How can a binder grip a surface where aromatic and other nonpolar side chains lie among acidic ones? It has to cover the oily parts without stranding charged groups away from water. The target here is the immunity protein Imm1 from Rhodobacterales, possibly just one domain of it, and the binder is a nanobody. All structures and binding effects below come from computation, with no measurement behind them.

Target: MQVTINGEPHSLTGVKEAERLLAQIEQTDDLEIWASEGDGSSLCALFNRHRGWLMFLRFEGDAGFSSRNPLKEESEGPEEIFVLSNGQVDSYPSSWTMERKIVFDAFLEFVTSGRRPANVDWHDDT

Starting nanobody: QVQLVETGGGLVQPGGSLRLSCTASGFTGGFRLATWYRQAPGKQRELVAVINSPAGSTNYTDSVRGRFTISRDNTKNMVYLQMNSLKPEDTAVYYCNVNSRDSWGQGTQVTVSS

The two are predicted to dock like this:
């Protein structure tokens, strides 16, 4: 499993290695994390201090699937701001974001199973 | 909320070119996903081109690959579709979308006819 964290590459070979890596970065506010599977699929997780967001791609160039939070109304609250590793600033409705713990758990699920995380409400962007 | 305005359509002869523009507003910061769709009369809307900014990738439906180029200007929240070697089969209303939001513009008509 190939993983990048804020643009820095990592090769992971098991669950313990993945858990250690995530524990090391858990306290970092701004994160852009990618995991790529050999079948061409990938998962992107973005974090700020408060929230996280997910995107799943079936293949390179896919429009993909992005997370939604059914516990929040789309019109509720200000948008969440994410700083990407290249300095780009993106914003998304807070109704697309989840607690950081949920996003870390989903990322770990992808790294260990290679499948789109099941405990995420996905919007089909395709 | 998010508003999308498509411009640049028109009537063009086969083999001609057009450049479509999409202005996205109603949000702060950039956007990571931009798409162009088209819909011909009596047909379903189809995906034409994708640009995924964090992924740094583009993709196209087979019928336009090599002829159309999607691009964006992050500083202006603009999305473009350069359409070259146009064919009558490209005749449709073209729509853009950003971050797969539930807002749509009016679209811009492209008509390829001799």
């Amino acid at each position: 499993m190939q993983v990048t964290i804020n643009g820095e590459p990592h090769s992971l070979t098991g669950v313990k290695e993945a858990e250690r890596l995530l524990a090391q970065i858990e306290q970092t506010d701004d994160l852009e994390i990618w995991a790529s599977e050999g079948d061409g699929s990938s998962l992107c997780a973005l974090f700020n201090r408060h929230r996280g967001w997910l995107m799943f791609l079936r293949f390179e160039g896919d429009a993909g699937f992005s997370s939604r939070n059914p516990l929040k109304e789309e019109s509720e609250g200000p948008e969440e701001i994410f700083v990407l590793s290249n300095g780009q600033v993106d914003s998304y409705p807070s109704s697309w974001t989840m607690e950081r713990k949920i996003v870390f758990d989903a990322f770990l699920e992808f790294v260990t199973s290679g499948r789109r995380p099941a405990n995420v409400d996905w919007h089909d962007d395709t | 909320q998010v508003q999308l305005v498509e411009t640049g359509g028109g009537l063009v002869q086969p083999g001609g070119s057009l450049r479509l523009s999409c202005t996205a507003s109603g949000f702060t910061g950039g956007f990571r996903l931009a798409t162009w769709y088209r819909q011909a009369p009596g047909k379903q809307r189809e995906l034409v081109a994708v640009i995924n900014s964090p992924a740094g990738s583009t993709n196209y439906t087979d019928s336009v690959r090599g002829r159309f180029t999607i691009s964006r200007d992050n500083t202006k929240n603009m999305v473009y579709l350069q359409m070259n070697s146009l064919k009558p089969e490209d005749t449709a209303v073209y729509y853009c979308n950003v971050n797969s939001r539930d807002s749509w513009g009016q679209g811009t008509q492209v008509t390829v006819s001799s």

Numbering runs sequentially along each chain, without an antibody scheme. Each step makes one or two substitutions in the nanobody's parent sequence, the best design so far, which is replaced only when a variant ranks higher.

What does V50G do in CDR2, where the valine rests against target A63?

Prediction: The variant ranks lower. Glycine makes no steady contact, and the binder's L33 also leaves target A63. Contacts gained elsewhere apparently fail to make up for uncovering this small nonpolar spot.

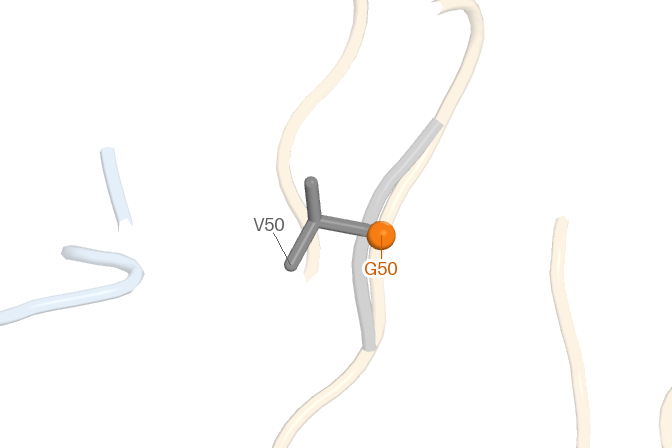
V50G, with the old binder overlaid on the new pose and no target residue near enough to draw; close-ups show old side chains in gray, new ones in orange and target residues in blue. Each close-up shows one of several predicted models, with close polar atoms joined by dashes; the text counts only contacts that most of the models share.

In CDR1, R32 lies against target W53, M55 and Y92 and forms a salt bridge with D125. How does R32Y fare?

Prediction: Binding is predicted to strengthen, and Y32 enters the parent sequence. The tyrosine touches target W53, S66, Y92, W96 and D125, with hydrogen bonds to S66, R68 and D125. A ring probably suits these aromatic neighbours well enough to outweigh the lost salt bridge.

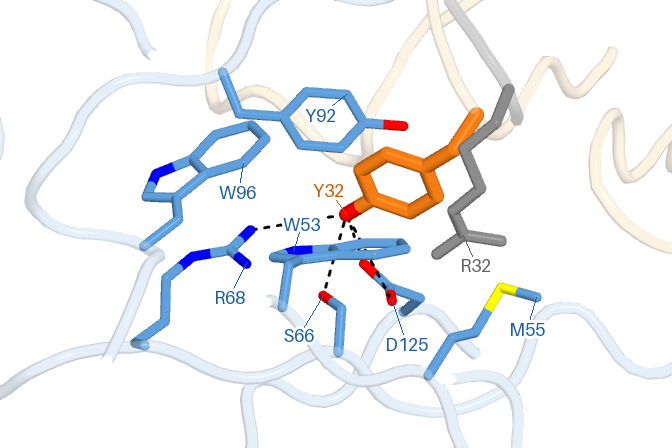
R32Y with target W53, M55, Y92, W96 and D125.

S100 in CDR3 touches and hydrogen-bonds to target D125. What follows from S100R?

Prediction: This step ranks far lower. Arginine reaches target H123 and D125 but hydrogen-bonds to the aspartate's backbone, forming no salt bridge. The position may favor a small side chain, even beside an opposite charge.

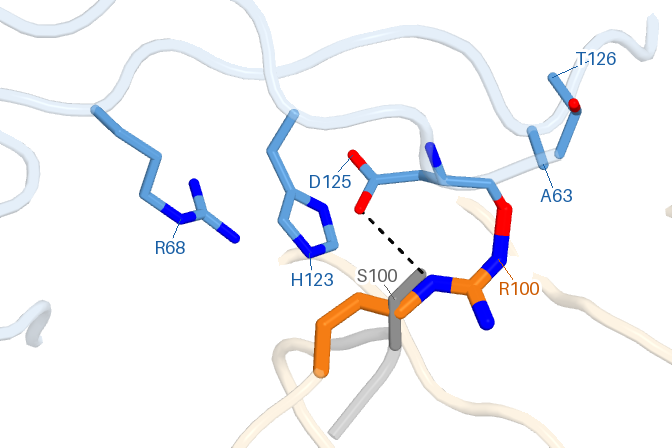
S100R with target H123 and D125.

What about P54L, at a CDR2 proline that meets target W34, M55 and L84?

Prediction: It is predicted to strengthen binding and is carried forward. Leucine keeps those partners and adds target E32, C44, L46 and W53, probably filling a largely hydrophobic pocket that proline only partly occupied. The binder's Y32 meanwhile gains target M55 and loses its hydrogen bonds to S66 and R68.

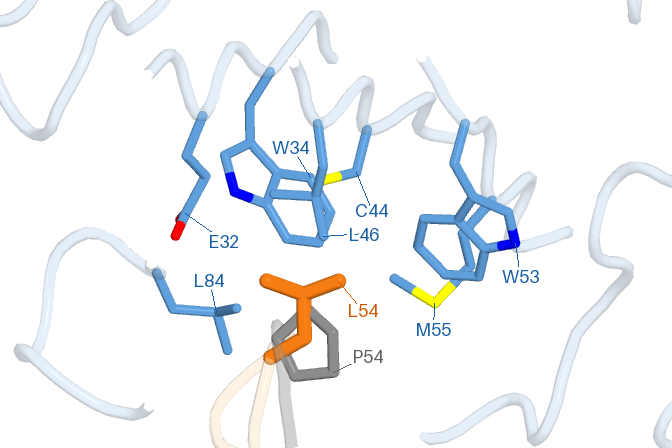
P54L with target E32, W34, C44, L46, W53, M55 and L84.

S53 in CDR2 only grazes target N86 and Q88, while S100 hydrogen-bonds to D125. What happens with S53T and S100A together?

Prediction: The rank is about the same, so the parent sequence stands. Threonine gains a hydrogen bond to target Q88, and alanine touches D125 without one. Either both changes matter little or they cancel.

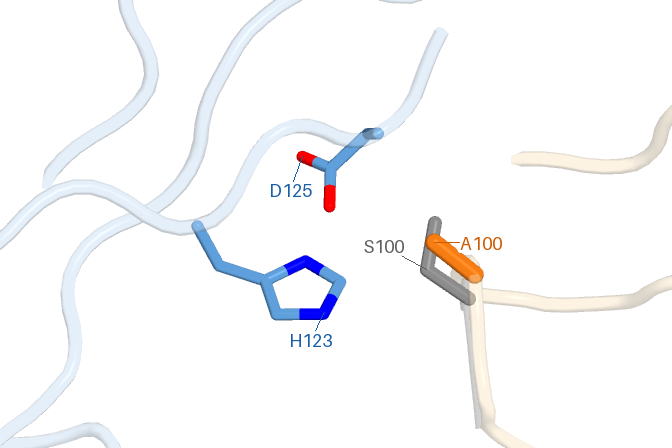
S100A with target H123 and D125.

G30 in CDR1 makes a backbone-to-backbone hydrogen bond with target V89. How does G30D do when paired with S100A, at the serine bonded to target D125?

Prediction: The pair ranks higher, and both join the parent sequence. Aspartate keeps the backbone bond and adds contact with target Q88, while alanine stays against D125. The binder's L47 now reaches target T126, and its S53 forms a backbone hydrogen bond to N86. These additions may help, but this step cannot divide the credit between the substitutions.

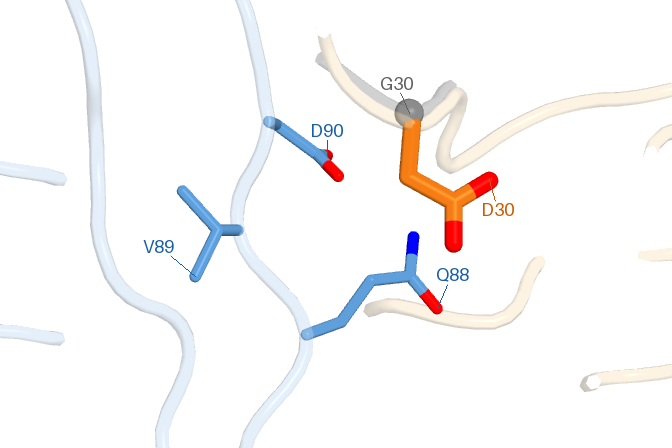
G30D with target Q88, V89 and D90.

Y32 now sits against target W53, M55 and Y92. What is the effect of Y32E?

Prediction: Weaker binding is expected. Glutamate hydrogen-bonds to target Q88 but leaves the tyrosine's partners and lies against D90, another negative charge. Lost ring packing and repulsion probably both contribute.

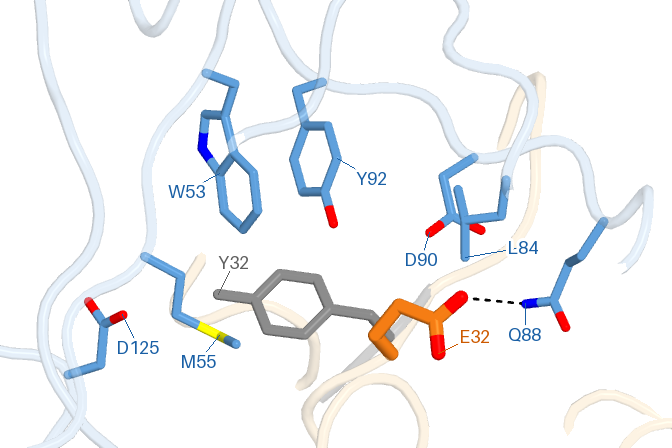
Y32E with target W53, M55, Q88, D90 and Y92.

How does Y32T compare, replacing the same ring beside target W53, M55 and Y92?

Prediction: It ranks below the parent sequence. Threonine hydrogen-bonds to target D90 and Y92 but no longer covers W53 or M55. Since it is uncharged, the result suggests that losing the ring is costly even without repulsion.

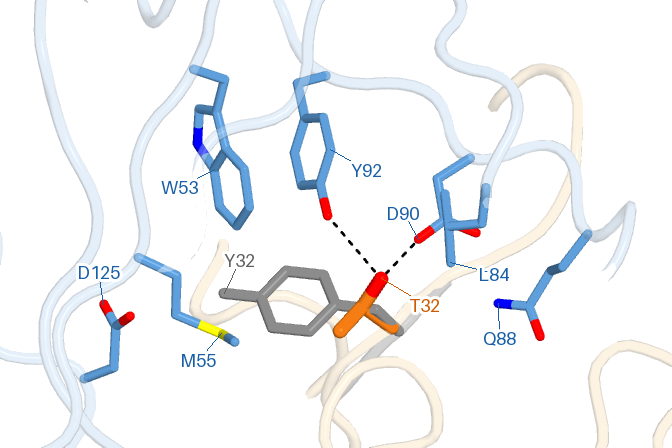
Y32T with target W53, M55, D90 and Y92.

F31 in CDR1 has a backbone hydrogen bond to target Q88, and A55 in CDR2 just brushes target W34 and L57. What comes of F31A with A55I?

Prediction: Together they are predicted to weaken binding greatly. Isoleucine settles against target W34, but A31 has no steady contact, and the binder's L54 loses target E32 and C44. Either substitution could have unsettled the loops.

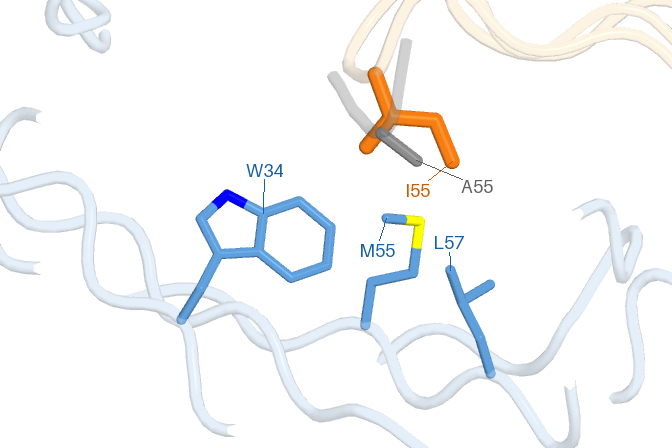
A55I with target W34, M55 and L57.

And A55L alone, at that alanine lightly touching target W34 and L57?

Prediction: The design ranks far lower, and no reliable binding arrangement emerges. There may be too little room for leucine, though that cannot be checked without trustworthy contacts.

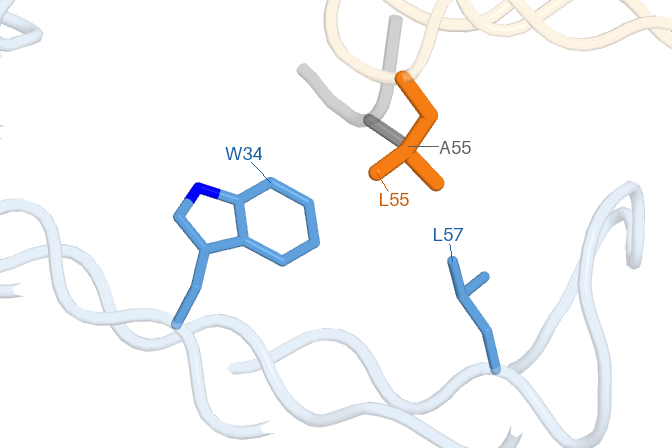
A55L with target W34 and L57.

What does Y32M make of the tyrosine's place against target W53, M55 and Y92?

Prediction: Modelled binding weakens sharply. Methionine touches the same partners, so those contacts alone do not explain the drop. Elsewhere the binder's F31 and S53 lose their backbone hydrogen bonds, and its D30 comes close to the like charge of target D90. A rigid ring may hold the loops in a way that a flexible chain cannot.

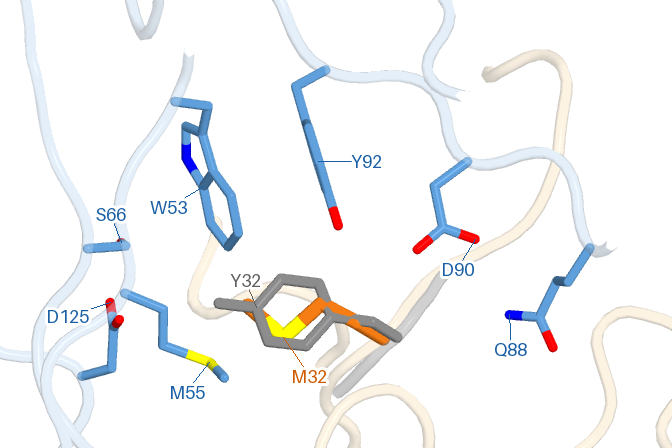
Y32M with target W53, M55, D90 and Y92.

Where does A55S rank, given the alanine's faint contact with target W34 and L57?

Prediction: It ranks lower. Serine skims the same residues, while the binder's S53 trades its backbone bond to target N86 for a hydrogen bond to Q88. A hydroxyl may be unwelcome beside nonpolar groups, but the contacts give no clear explanation.

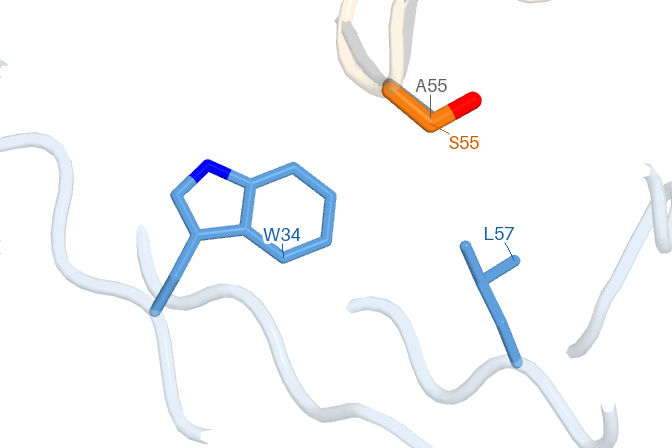
A55S with target W34 and L57.

T58 in CDR2 has only marginal contact with target G61. What does T58H change?

Prediction: Binding is predicted to stay about level, and the substitution is not kept. Histidine is just as marginal, which suggests that this position lies at the fringe of the interface.

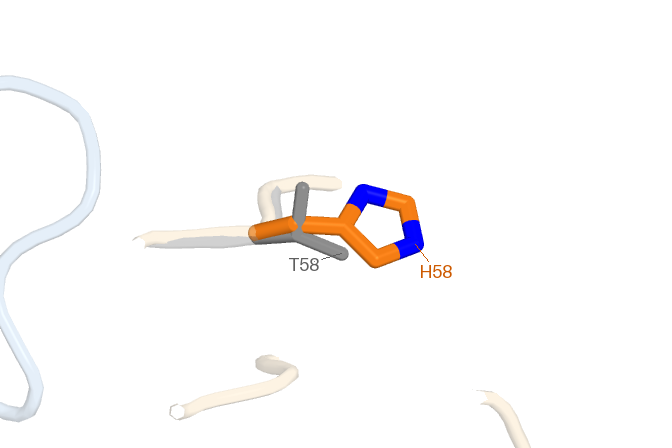
T58H, with no target residue near enough to draw.

L54 is in contact with target E32, W34, C44, L46, W53, M55 and L84. How does L54F turn out?

Prediction: It falls far down the ranking, with no dependable model of the complex. A pocket that favors leucine over proline may still be too tight, or wrongly shaped, for a phenyl ring.

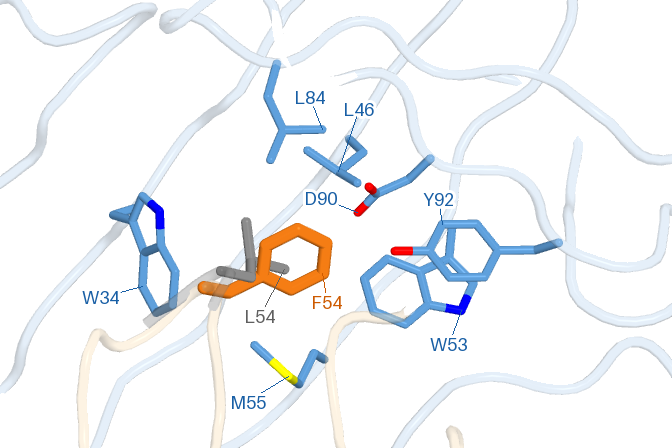
L54F with target W34, L46, W53, M55 and L84.

What if Y32F, at the ring against target W53, M55 and Y92, is combined with A55L, at the alanine near W34 and L57?

Prediction: Much weaker binding is predicted, and the binder's placement is uncertain. A55L did the same alone, so this step cannot show whether the tyrosine's hydroxyl matters.

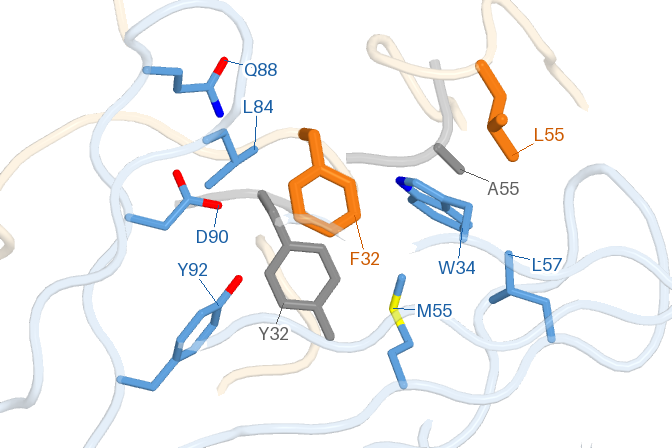
Y32F and A55L with target W34, M55, L57 and Y92.

N52 in CDR2 sits just within reach of target M55, L57, D62 and A63. What is the result of N52R?

Prediction: This variant ranks far lower and yields no credible docked structure. Although target D62 offers an opposite charge, arginine may be too long here, or may disturb the loop that carries the binder's L54.

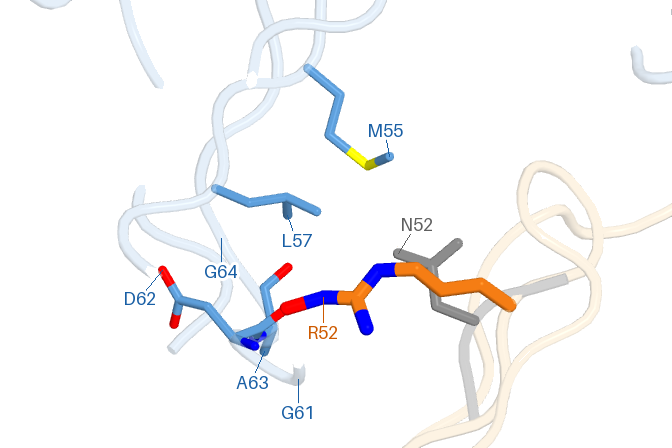
N52R with target M55, L57, D62 and A63.

D30 touches target Q88 and shares a backbone hydrogen bond with V89. What does D30A do?

Prediction: It is predicted to weaken binding. Alanine keeps both contacts, though the binder's L47 leaves target T126 and its R101 loses a hydrogen bond to the S91 backbone. Aspartate is thus favored over alanine, for reasons the local contacts do not reveal.

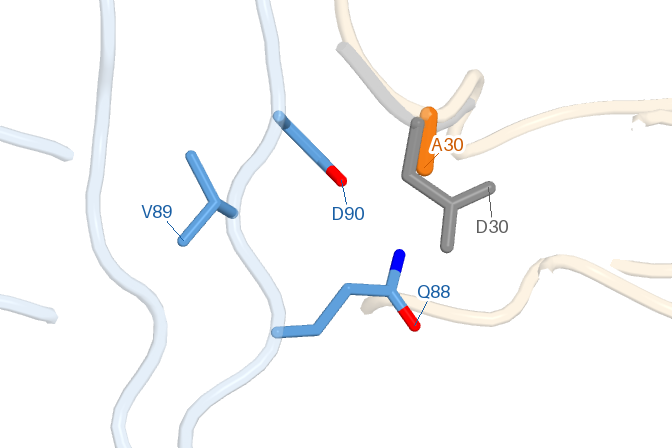
D30A with target Q88, V89 and D90.

The best design overall carries G30D, R32Y, P54L and S100A. It ranks far higher than the starting nanobody, and its interface is modelled with confidence.

Final nanobody: QVQLVETGGGLVQPGGSLRLSCTASGFTGDFYLATWYRQAPGKQRELVAVINSLAGSTNYTDSVRGRFTISRDNTKNMVYLQMNSLKPEDTAVYYCNVNARDSWGQGTQVTVSS

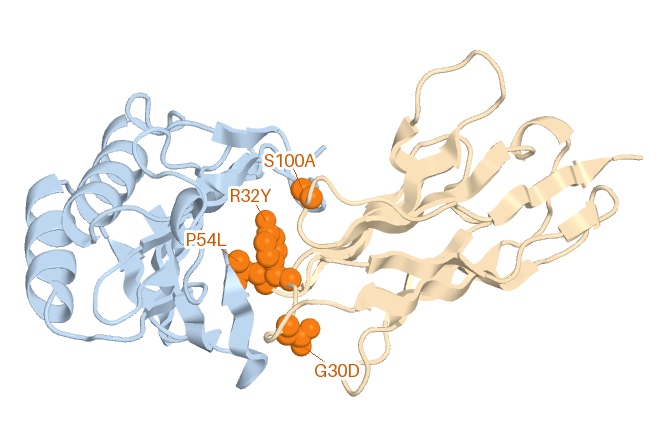
The final complex, with the target in pale blue, the binder in pale orange and the side chains that differ from the start as orange spheres.

What, then, does this target want from a binder? The predictions favor two closely fitted anchors: leucine at binder position 54, in the pocket lined by target W34, L46, W53, M55 and L84, and tyrosine at 32, against target W53, M55 and Y92. Around them, they favor aspartate at 30, where the backbone pairs with target V89, valine at 50 over target A63, alanine at 55, and a small residue at 100 beside target D125. The binder's R101, never varied, adds a salt bridge to target E79.

The predictions argue against extra bulk at 52, 55 and 100, phenylalanine at 54, and serine at 55. They also disfavor trading the ring at 32 for an acidic, short or flexible side chain. On this surface, a good fit appears to count for more than size or a nearby opposite charge.